# A minibinder for a response regulator's strand edge and flanking helices

A tyrosine marks the site on this target, a DNA-binding response regulator from Gammaproteobacteria, at the point where an exposed strand runs into a helix. The binder has 65 residues. All structures and changes in binding described here are predictions, not measurements.

Target sequence: MKILIADDHAVVRQGYVSLLSMALDPCEVVEAASGEEACEYCRVHQPDLIIMDVGLPGISGIESAARILEDQQDARILFFSMYNEVPIVKRALQVGAMGYITKSCDTDILIKAVQRVAEGEIFVEYDLIMKSSFNDQASESSKLQQLTRRQFEVFSMLARGLSNDEIAHALAIEKKTVANTVTAIKSSLGIESMAKLVFFAIDAGLVQICTQPAVSVAQA

Starting binder: MKKRKRFTRRELLLAYEFILLAVPFVPPGEDAFTVRKRDDGTFVVTGNGKVFEFDPDSFTITRLR

The two are predicted to dock like this:
């Protein structure tokens, strides 16, 4: 079985590679540090399973998964992420992923999820679903689900502090298209200003995607 | 080794919607919700010892165990 793991934290990623290699035999684990690297690998090699972090540098894990599935409709993607907020999880599953687990889960849950998804089963961590049923802000989840794929990726990049020029470059689209997309996002969310858009992103749990560089806050 | 039948994107969304509706009927535990597709197109949904047989075409539970 060939597994691709996409995560930008090299030490943590290597720990999961070692775990998967010991628990799953035969297993070959290949690494990617960005969404772009994951997409490039899948275009050439077609792994049996992709373990995808949502919070990748550059394009998000959600956009990466969408691109991979466009090229390979049978790709089996398991999200494995620190993000556990219902709006983000629902958006990730809507892309066509086979499952979602959090990095706070026990390592035996990761192994079970990999085995089940590799067999073609859907696998979603119980605690993640329970969070959505009993504590939930379903109205926020509904609004984010209304965004198109492009609108959601642009929104995620805005929340990370990217300029329209930076977004246009990252997505290989025109600056005018980004500006029109931002206007459409505001209309869809009922939000009048960029400041309110950022507060909406914080409430929806996208703050982790747009937070400060880890180096700057390593001592905090 | 054998791959099971693939979910369509529509079927994936239906499976996730069903999981969210099934949560109140499943006891707490450490397991996950899992879904597999049978040859006849029905879904088998498992959560913490509960098993639901679900028809995605009619959106009905055909068996509960």
């Amino acid at each position: 079985m060939k597994i691709l793991i996409a995560d930008d934290h090299a030490v943590v990623r290597q720990g999961y590679v070692s775990l998967l290699s010991m628990a799953l035999d035969p297993c070959e684990v290949v690494e990617a540090a960005s969404g772009e690297e994951a997409c490039e690998y899948c275009r050439v090699h077609q792994p049996d399973l992709i373990i995808m972090d949502v919070g990748l540098p550059g394009i998000s894990g959600i956009e990466s998964a969408a691109r991979i599935l466009e090229d390979q409709q049978d790709a089996r993607i398991l999200f494995f992420s620190m993000y556990n907020e219902v709006p983000i999880v629902k958006r990730a599953l809507q892309v066509g992923a086979m499952g979602y687990i959090t990095k706070s889960c026990d390592t035996d849950i990761l192994i079970k999820a990999v085995q089940r998804v590799a067999e073609g089963e859907i696998f979603v961590e119980y605690d993640l679903i329970m969070k959505s049923s009993f504590n939930d802000q379903a109205s926020e989840s509904s609004k984010l689900q209304q965004l198109t794929r492009r609108q959601f990726e642009v929104f995620s990049m805005l929340a990370r502090g990217l300029s329209n020029d930076e977004i246009a470059h990252a997505l290989a689209i025109e600056k005018k298209t980004v500006a029109n997309t931002v206007t459409a996002i505001k209309s869809s969310l009922g939000i009048e200003s960029m400041a309110k858009l950022v507060f909406f992103a914080i409430d929806a749990g996208l703050v982790q995607i747009c937070t400060q560089p880890a180096v700057s806050v390593a001592q905090a | 080794m054998k791959k099971r039948k693939r979910f369509t994107r529509r079927e994936l969304l239906l499976a996730y919607e069903f999981i969210l509706l099934a949560v109140p009927f499943v006891p707490p535990g450490e397991d996950a919700f899992t879904v597999r597709k049978r040859d006849d197109g029905t879904f088998v949904v498992t959560g913490n010892g509960k098993v639901f047989e679900f028809d995605p075409d009619s959106f009905t539970i055909t068996r509960l165990r």

That tyrosine is target Y126. Binder D31, F33 and V35 form backbone hydrogen bonds with target Y126, V124 and I122, respectively, laying the binder's first strand alongside the target's. The binder's first helix covers the neighboring surface around target L93, I129 and M130. Each step makes replacements in the best binder so far, called the parent sequence.

## The N-terminal loop and first helix

Step 1 is K3Y/F7K, and predicted binding is much weaker. In the parent sequence, these loop residues rest on the target, K3 against R76 and F7 against M98 and I122. The variant has no reliable placement. Putting a charge on a nonpolar patch is a plausible cause, though the effects of the replacements cannot be separated.

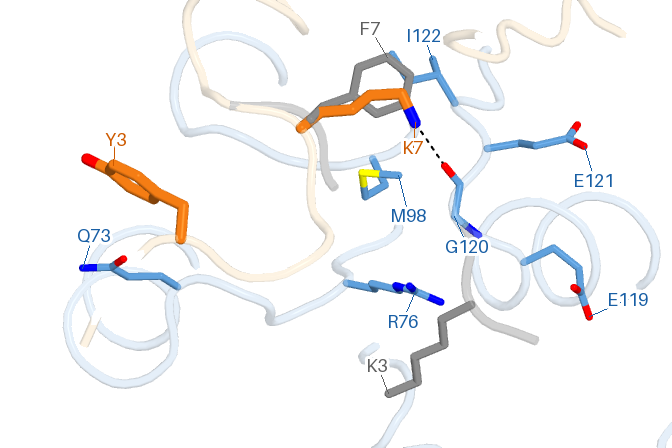
F7K and K3Y near target R76, M98 and I122, with old side chains in gray, new ones in orange and target residues in blue. Only one of the repeated predictions is pictured each time, with dashes for its possible hydrogen bonds; the text counts only contacts that most of the models share.

With R4N/Y16P/R36H in step 2, computed binding goes down sharply. Binder Y16 normally lies against target L93, I122 and V124 and hydrogen bonds to the A97 backbone. Proline removes the ring and tends to break helices, which may explain why no dependable pose emerges. The replacements in the loop and beside target E121 could also contribute.

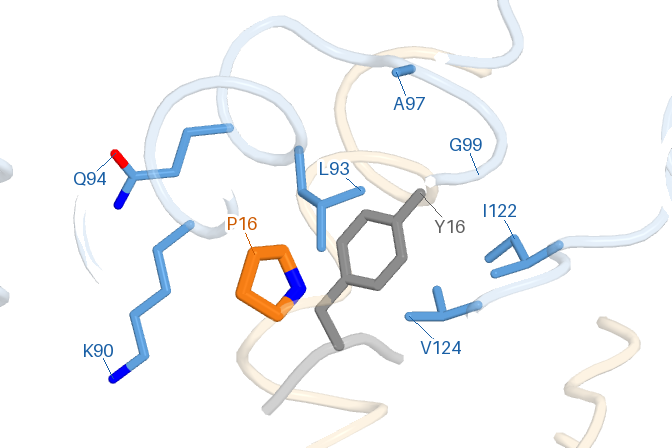
Y16P laid onto the earlier design's pose, near target L93, A97, I122 and V124.

Step 3, R6P/L13M/V23L, is predicted to stabilize the complex. On the binder helix, V23 reaches only target M130, whereas the longer L23 also meets Y126 and I129. Binder P6 and M13 keep their predecessors' partners, target D74 and Q94. Wider nonpolar coverage by leucine is a reasonable explanation, although it is not tested alone. All three replacements enter the parent sequence.

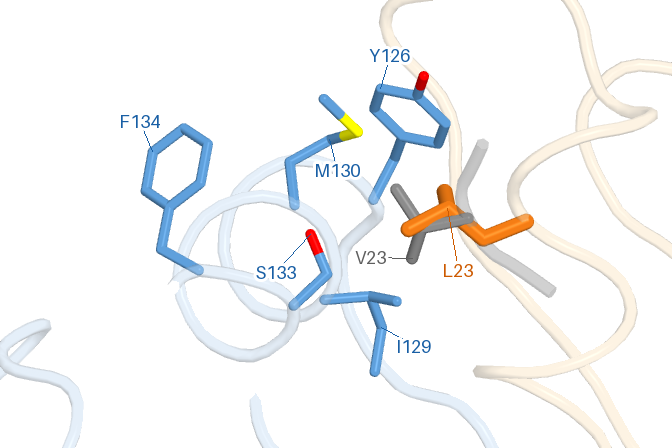
V23L beside target Y126, I129 and M130.

In step 4, Y16W, predicted affinity decreases. Tryptophan keeps contact with target L93 and reaches V89 and I129, but gives up I122, V124 and the hydrogen bond to A97. Elsewhere, binder N48 settles against target Y126. The larger ring apparently fits this space less well, and tyrosine stays.

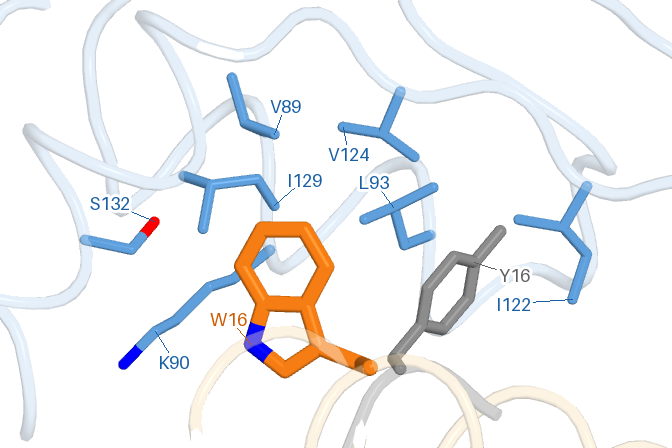
Y16W among target V89, L93, I122, V124 and I129.

Step 5 brings R4Y/Y16F/G29D, and computed binding goes far down. The variant cannot be placed with confidence. Phenylalanine lacks the hydroxyl that bonds to target A97, a possible cost. However, R4Y also alters a residue whose backbone bonds to target R76, and G29D puts an acid near target D127, so the hydroxyl's share is unknown.

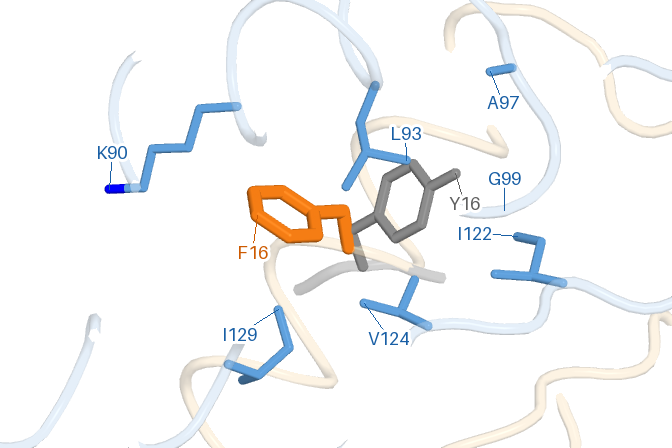
Y16F near target L93, A97, I122 and V124.

For R9K/L20F in step 6, predicted binding is weaker. Binder K9 loses the hydrogen bond that arginine makes to the target Q94 backbone. F20 engages target K90, L93 and I129, where leucine only grazes the surface, but binder L23 comes away from Y126, I129 and M130. The bulky ring may be propping up the next helical turn.

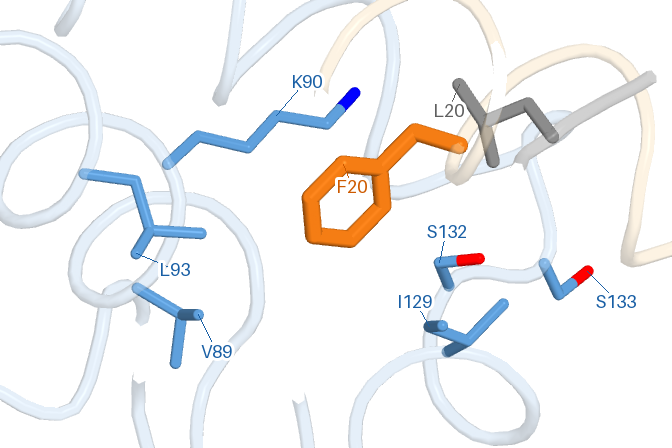
L20F facing target K90, L93 and I129.

## The strand pairing and the helix beside it

Step 7, D31V/A32F/F33I, is predicted to destabilize the complex. The backbone hydrogen bonds survive, and binder F32 spreads from target F123 onto I109 and K112. However, V31 trades the salt bridge with target K112 for contact with I109, and I33 no longer reaches target I129. The added nonpolar contact seems not to repay these losses.

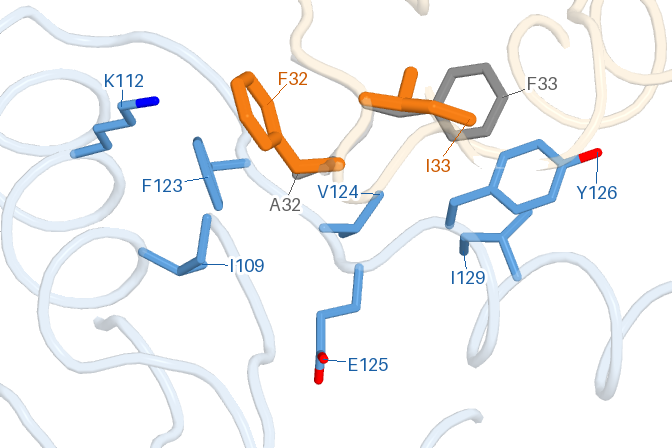
F33I and A32F along target I109, K112, F123, Y126 and I129.

Predicted affinity decreases steeply with F7S/Y16L/G29I in step 8. The binder loses the rings that cover target M98, I122 and L93, along with a flexible loop glycine near target Y126. No trustworthy pose results, so lost aromatic packing is only a likely reason. The parent sequence is still that of step 3.

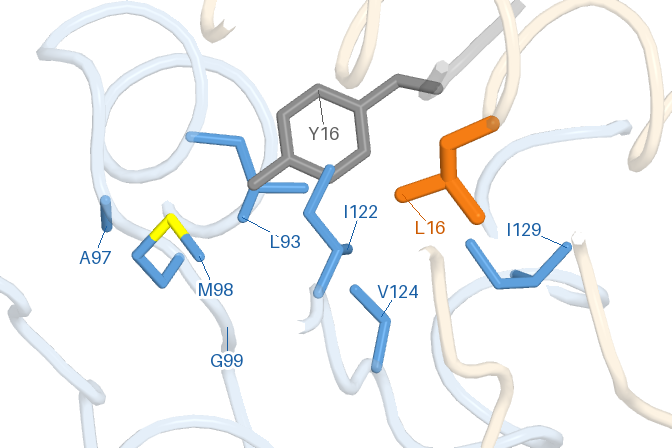
Y16L laid onto the earlier design's pose, near target L93, A97, I122 and V124.

Step 9 introduces I19M/T34V, and predicted binding is stronger. On the helix, flexible M19 reaches target V124 as well as I129. On the strand, V34 keeps target R116 and F123 and adds E121. Binder Y16 also shifts, leaving target A97 and I122 to touch I129 and hydrogen bond with S132, which binder L20 now meets too. The gain may come from this general repacking, and both replacements are carried forward.

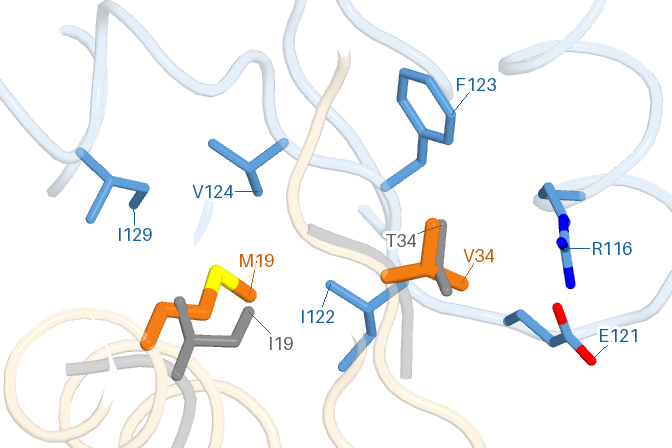
T34V and I19M with target R116, E121, F123, V124 and I129.

After F7W/E30Q/V35A in step 10, computed binding is about the same. Binder W7 stays on target I122 and exchanges contact with M98 for a hydrogen bond to the G120 backbone. A35 preserves the pairing with target I122, which binder M19 now also touches, while Q30 has no lasting partner. These replacements may be individually harmless or may offset one another; none is kept.

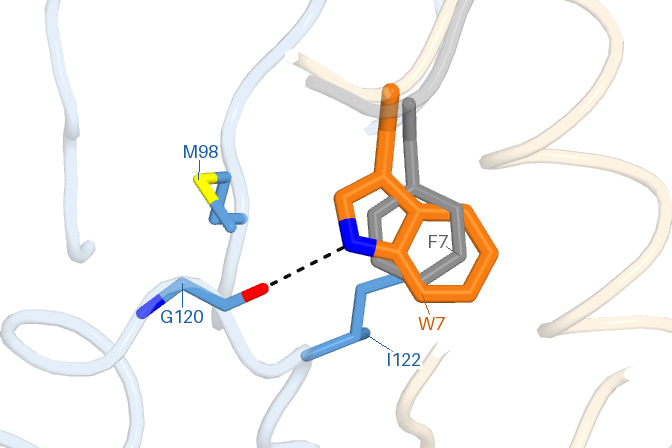
F7W beside target M98, G120 and I122.

Step 11, P27E, leaves predicted affinity essentially unchanged. Either residue at this loop position only brushes target Y126, so the new charge probably has little to act on. A contact between binder K3 and target R76 appears without evident benefit, and the parent sequence keeps proline.

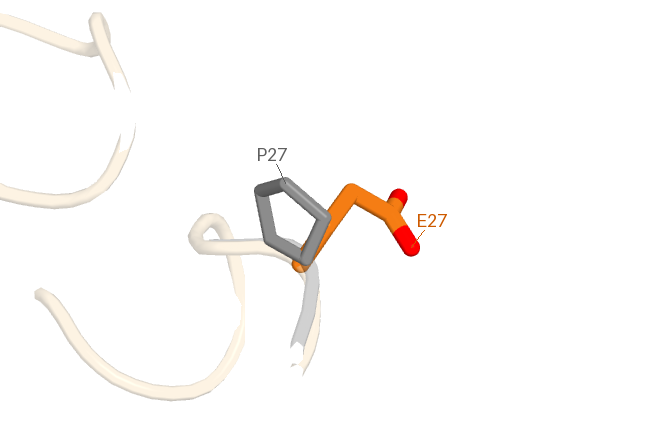
P27E in a binder loop, with no target residue close enough to be drawn.

With V35Y/N48F in step 12, predicted binding is far weaker. Binder V35 pairs with target I122 and lies against it, while N48 sits at the fringe of target Y126. The variant finds no convincing pose. Since alanine appears tolerable at position 35, tyrosine may be too large for the strand pairing, though F48 could share the blame.

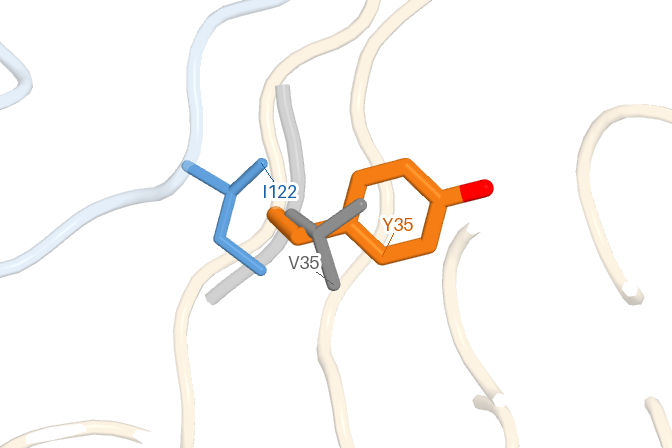
V35Y next to target I122.

## The rim of the interface

Step 13 applies L20F alone, and computed binding goes down by a large margin. Leucine rests on target S132 and S133; phenylalanine keeps S132 but turns toward K90 and I129. Binder Y16 loses its I129 contact and S132 hydrogen bond, returning to the target A97 backbone. As in step 6, a ring here seems to gain contacts at the expense of a neighbor on the helix.

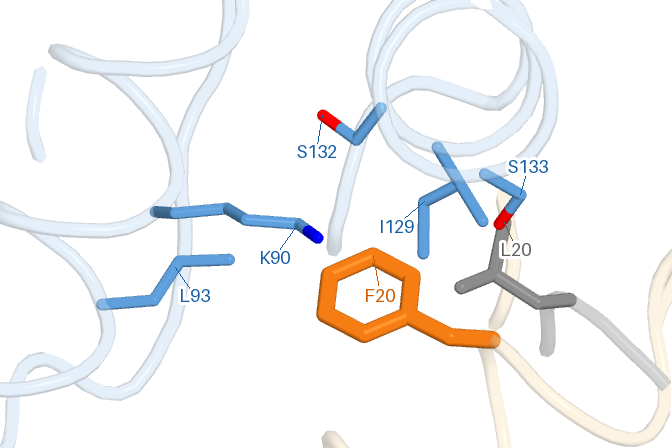
L20F among target K90, I129, S132 and S133.

A32W, in step 14, is predicted to destabilize the complex. Alanine touches only target F123, while tryptophan extends over I109 and K112, and the salt bridge from binder D31 to K112 disappears. A new contact between binder V26 and target Y126 does not compensate. The ring probably obstructs the lysine, a reading that also fits A32F in step 7.

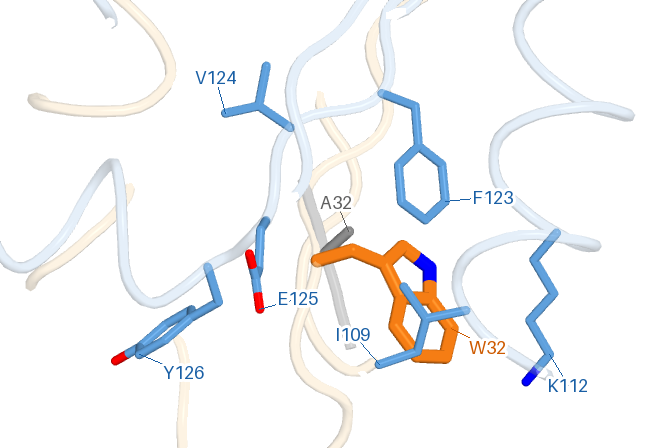
A32W against target I109, K112 and F123.

Step 15 combines F33M/R36M/N48S, and predicted affinity decreases greatly. Binder M33 retains the backbone bond to target V124 and the contacts with Y126 and I129, and M36 still meets target E121. S48 gives up only a marginal touch on target Y126, which binder V26 now contacts. These small differences do not explain so large a loss.

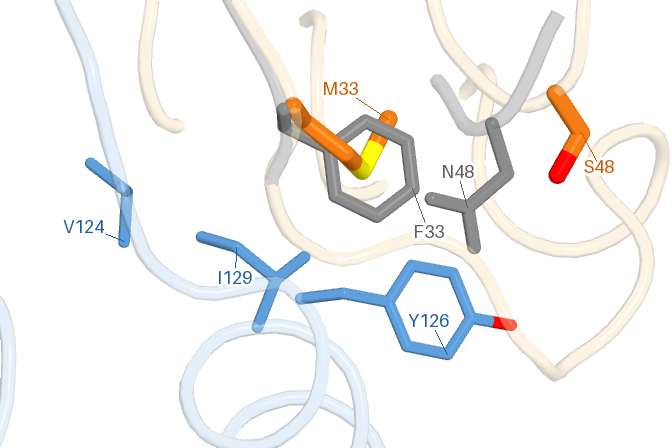
F33M and N48S near target V124, Y126 and I129.

## Around target I122 and the ends of the strand

In step 16, L12I, computed binding goes up. Isoleucine on the binder helix keeps target G96 and I122 and adds L93, while binder Y16 gains packing against target S132. The two side chains are the same size, so the benefit likely comes from shape, with a branch nearer the backbone fitting this surface more closely. I12 joins the parent sequence.

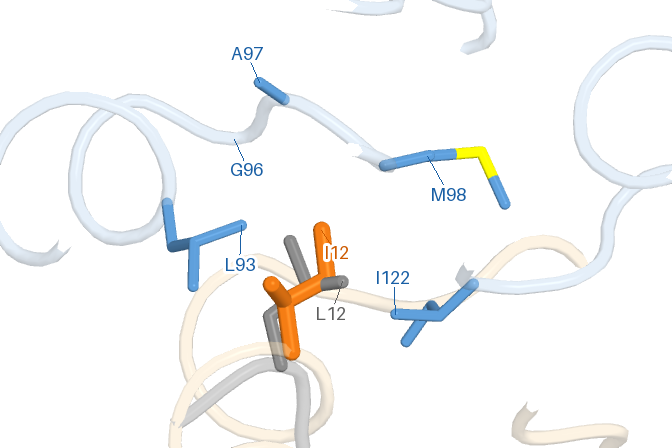
L12I among target L93, G96 and I122.

Step 17 is V35E/R36D, and predicted binding is much weaker. In the parent sequence, V35 pairs with target I122 and R36 lies along target E121. The variant has no reliable pose. Its adjacent acids would approach target E119 and E121 and the nonpolar I122, so repulsion and the cost of burying charge are plausible causes.

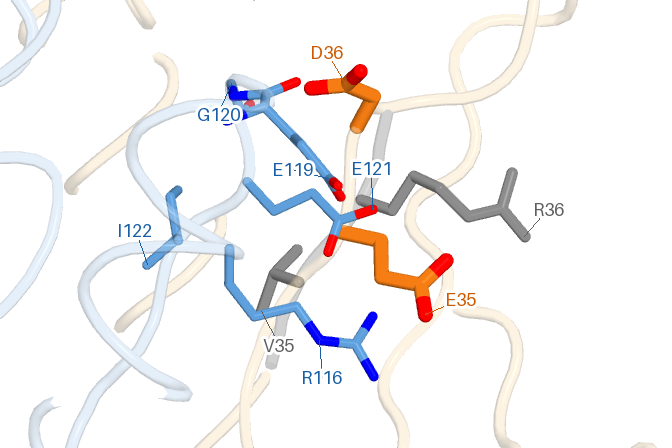
V35E and R36D laid onto the earlier design's pose, near target E119, E121 and I122.

With M1S/L20I/D31E in step 18, predicted affinity holds about level. Binder E31 preserves the salt bridge to target K112 and the backbone bond to Y126, and also touches I109. I20 keeps target S132 and S133 but loses I129, and position 1 has no steady contact in either form. The conservative replacements appear tolerated, but the parent sequence is retained.

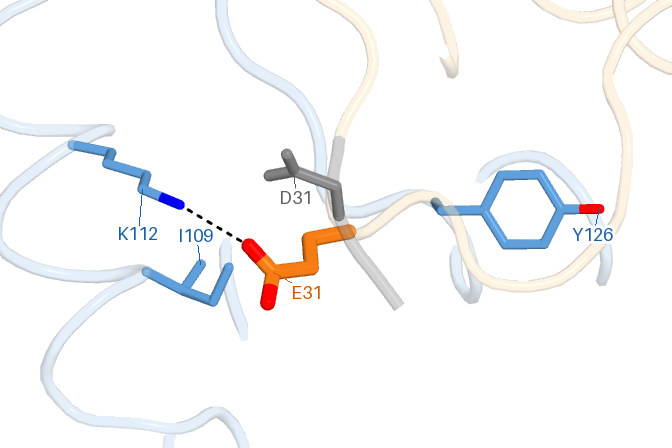
D31E with target I109, K112 and Y126.

## The whole interface

The best design is that of step 16, carrying R6P/L12I/L13M/I19M/V23L/T34V. Its predicted binding is much stronger than that of the starting binder, and its interface is modelled with confidence.

Final binder: MKKRKPFTRREIMLAYEFMLLALPFVPPGEDAFVVRKRDDGTFVVTGNGKVFEFDPDSFTITRLR

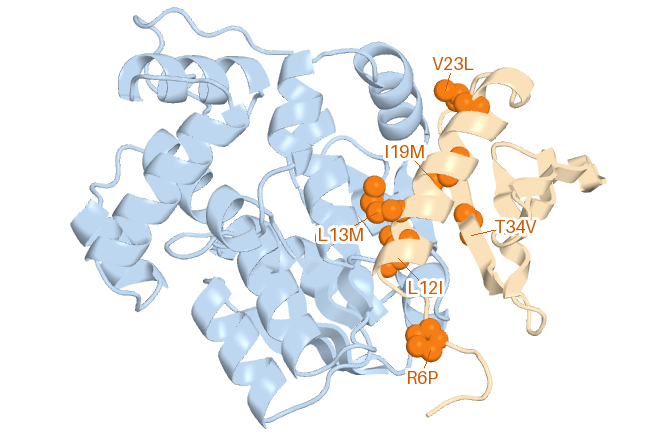
The final complex, with the target in pale blue, the binder in pale orange and side chains that differ from the start as orange spheres.

The predictions favor a binder that pairs a strand with the target's I122 to Y126 edge through positions 31, 33 and 35. Along that strand they favor an acid at 31 for target K112, a small residue at 32, and a compact nonpolar one at 35. The best design also has F33 over target Y126 and I129, V34 on F123 and R36 beside E121, although these positions are only varied in combination.

Beside the strand, the predictions favor an aromatic residue at binder position 7 against target I122, and a closely fitted, mostly nonpolar helix face. I12 and Y16 against target L93 have the clearest support, each from a single replacement. M19 and L23, which reach across target V124, I129 and M130, arrive in favorable combinations, and position 20 suits leucine or isoleucine.

The changes to avoid are large rings at binder positions 20 and 32 and the loss of tyrosine at 16. Less certainly, they include lysine or serine at 7, bulk at 35, and acids at 35 and 36. In these models, extra contact tends to help when it leaves the neighboring packing and the K112 salt bridge in place.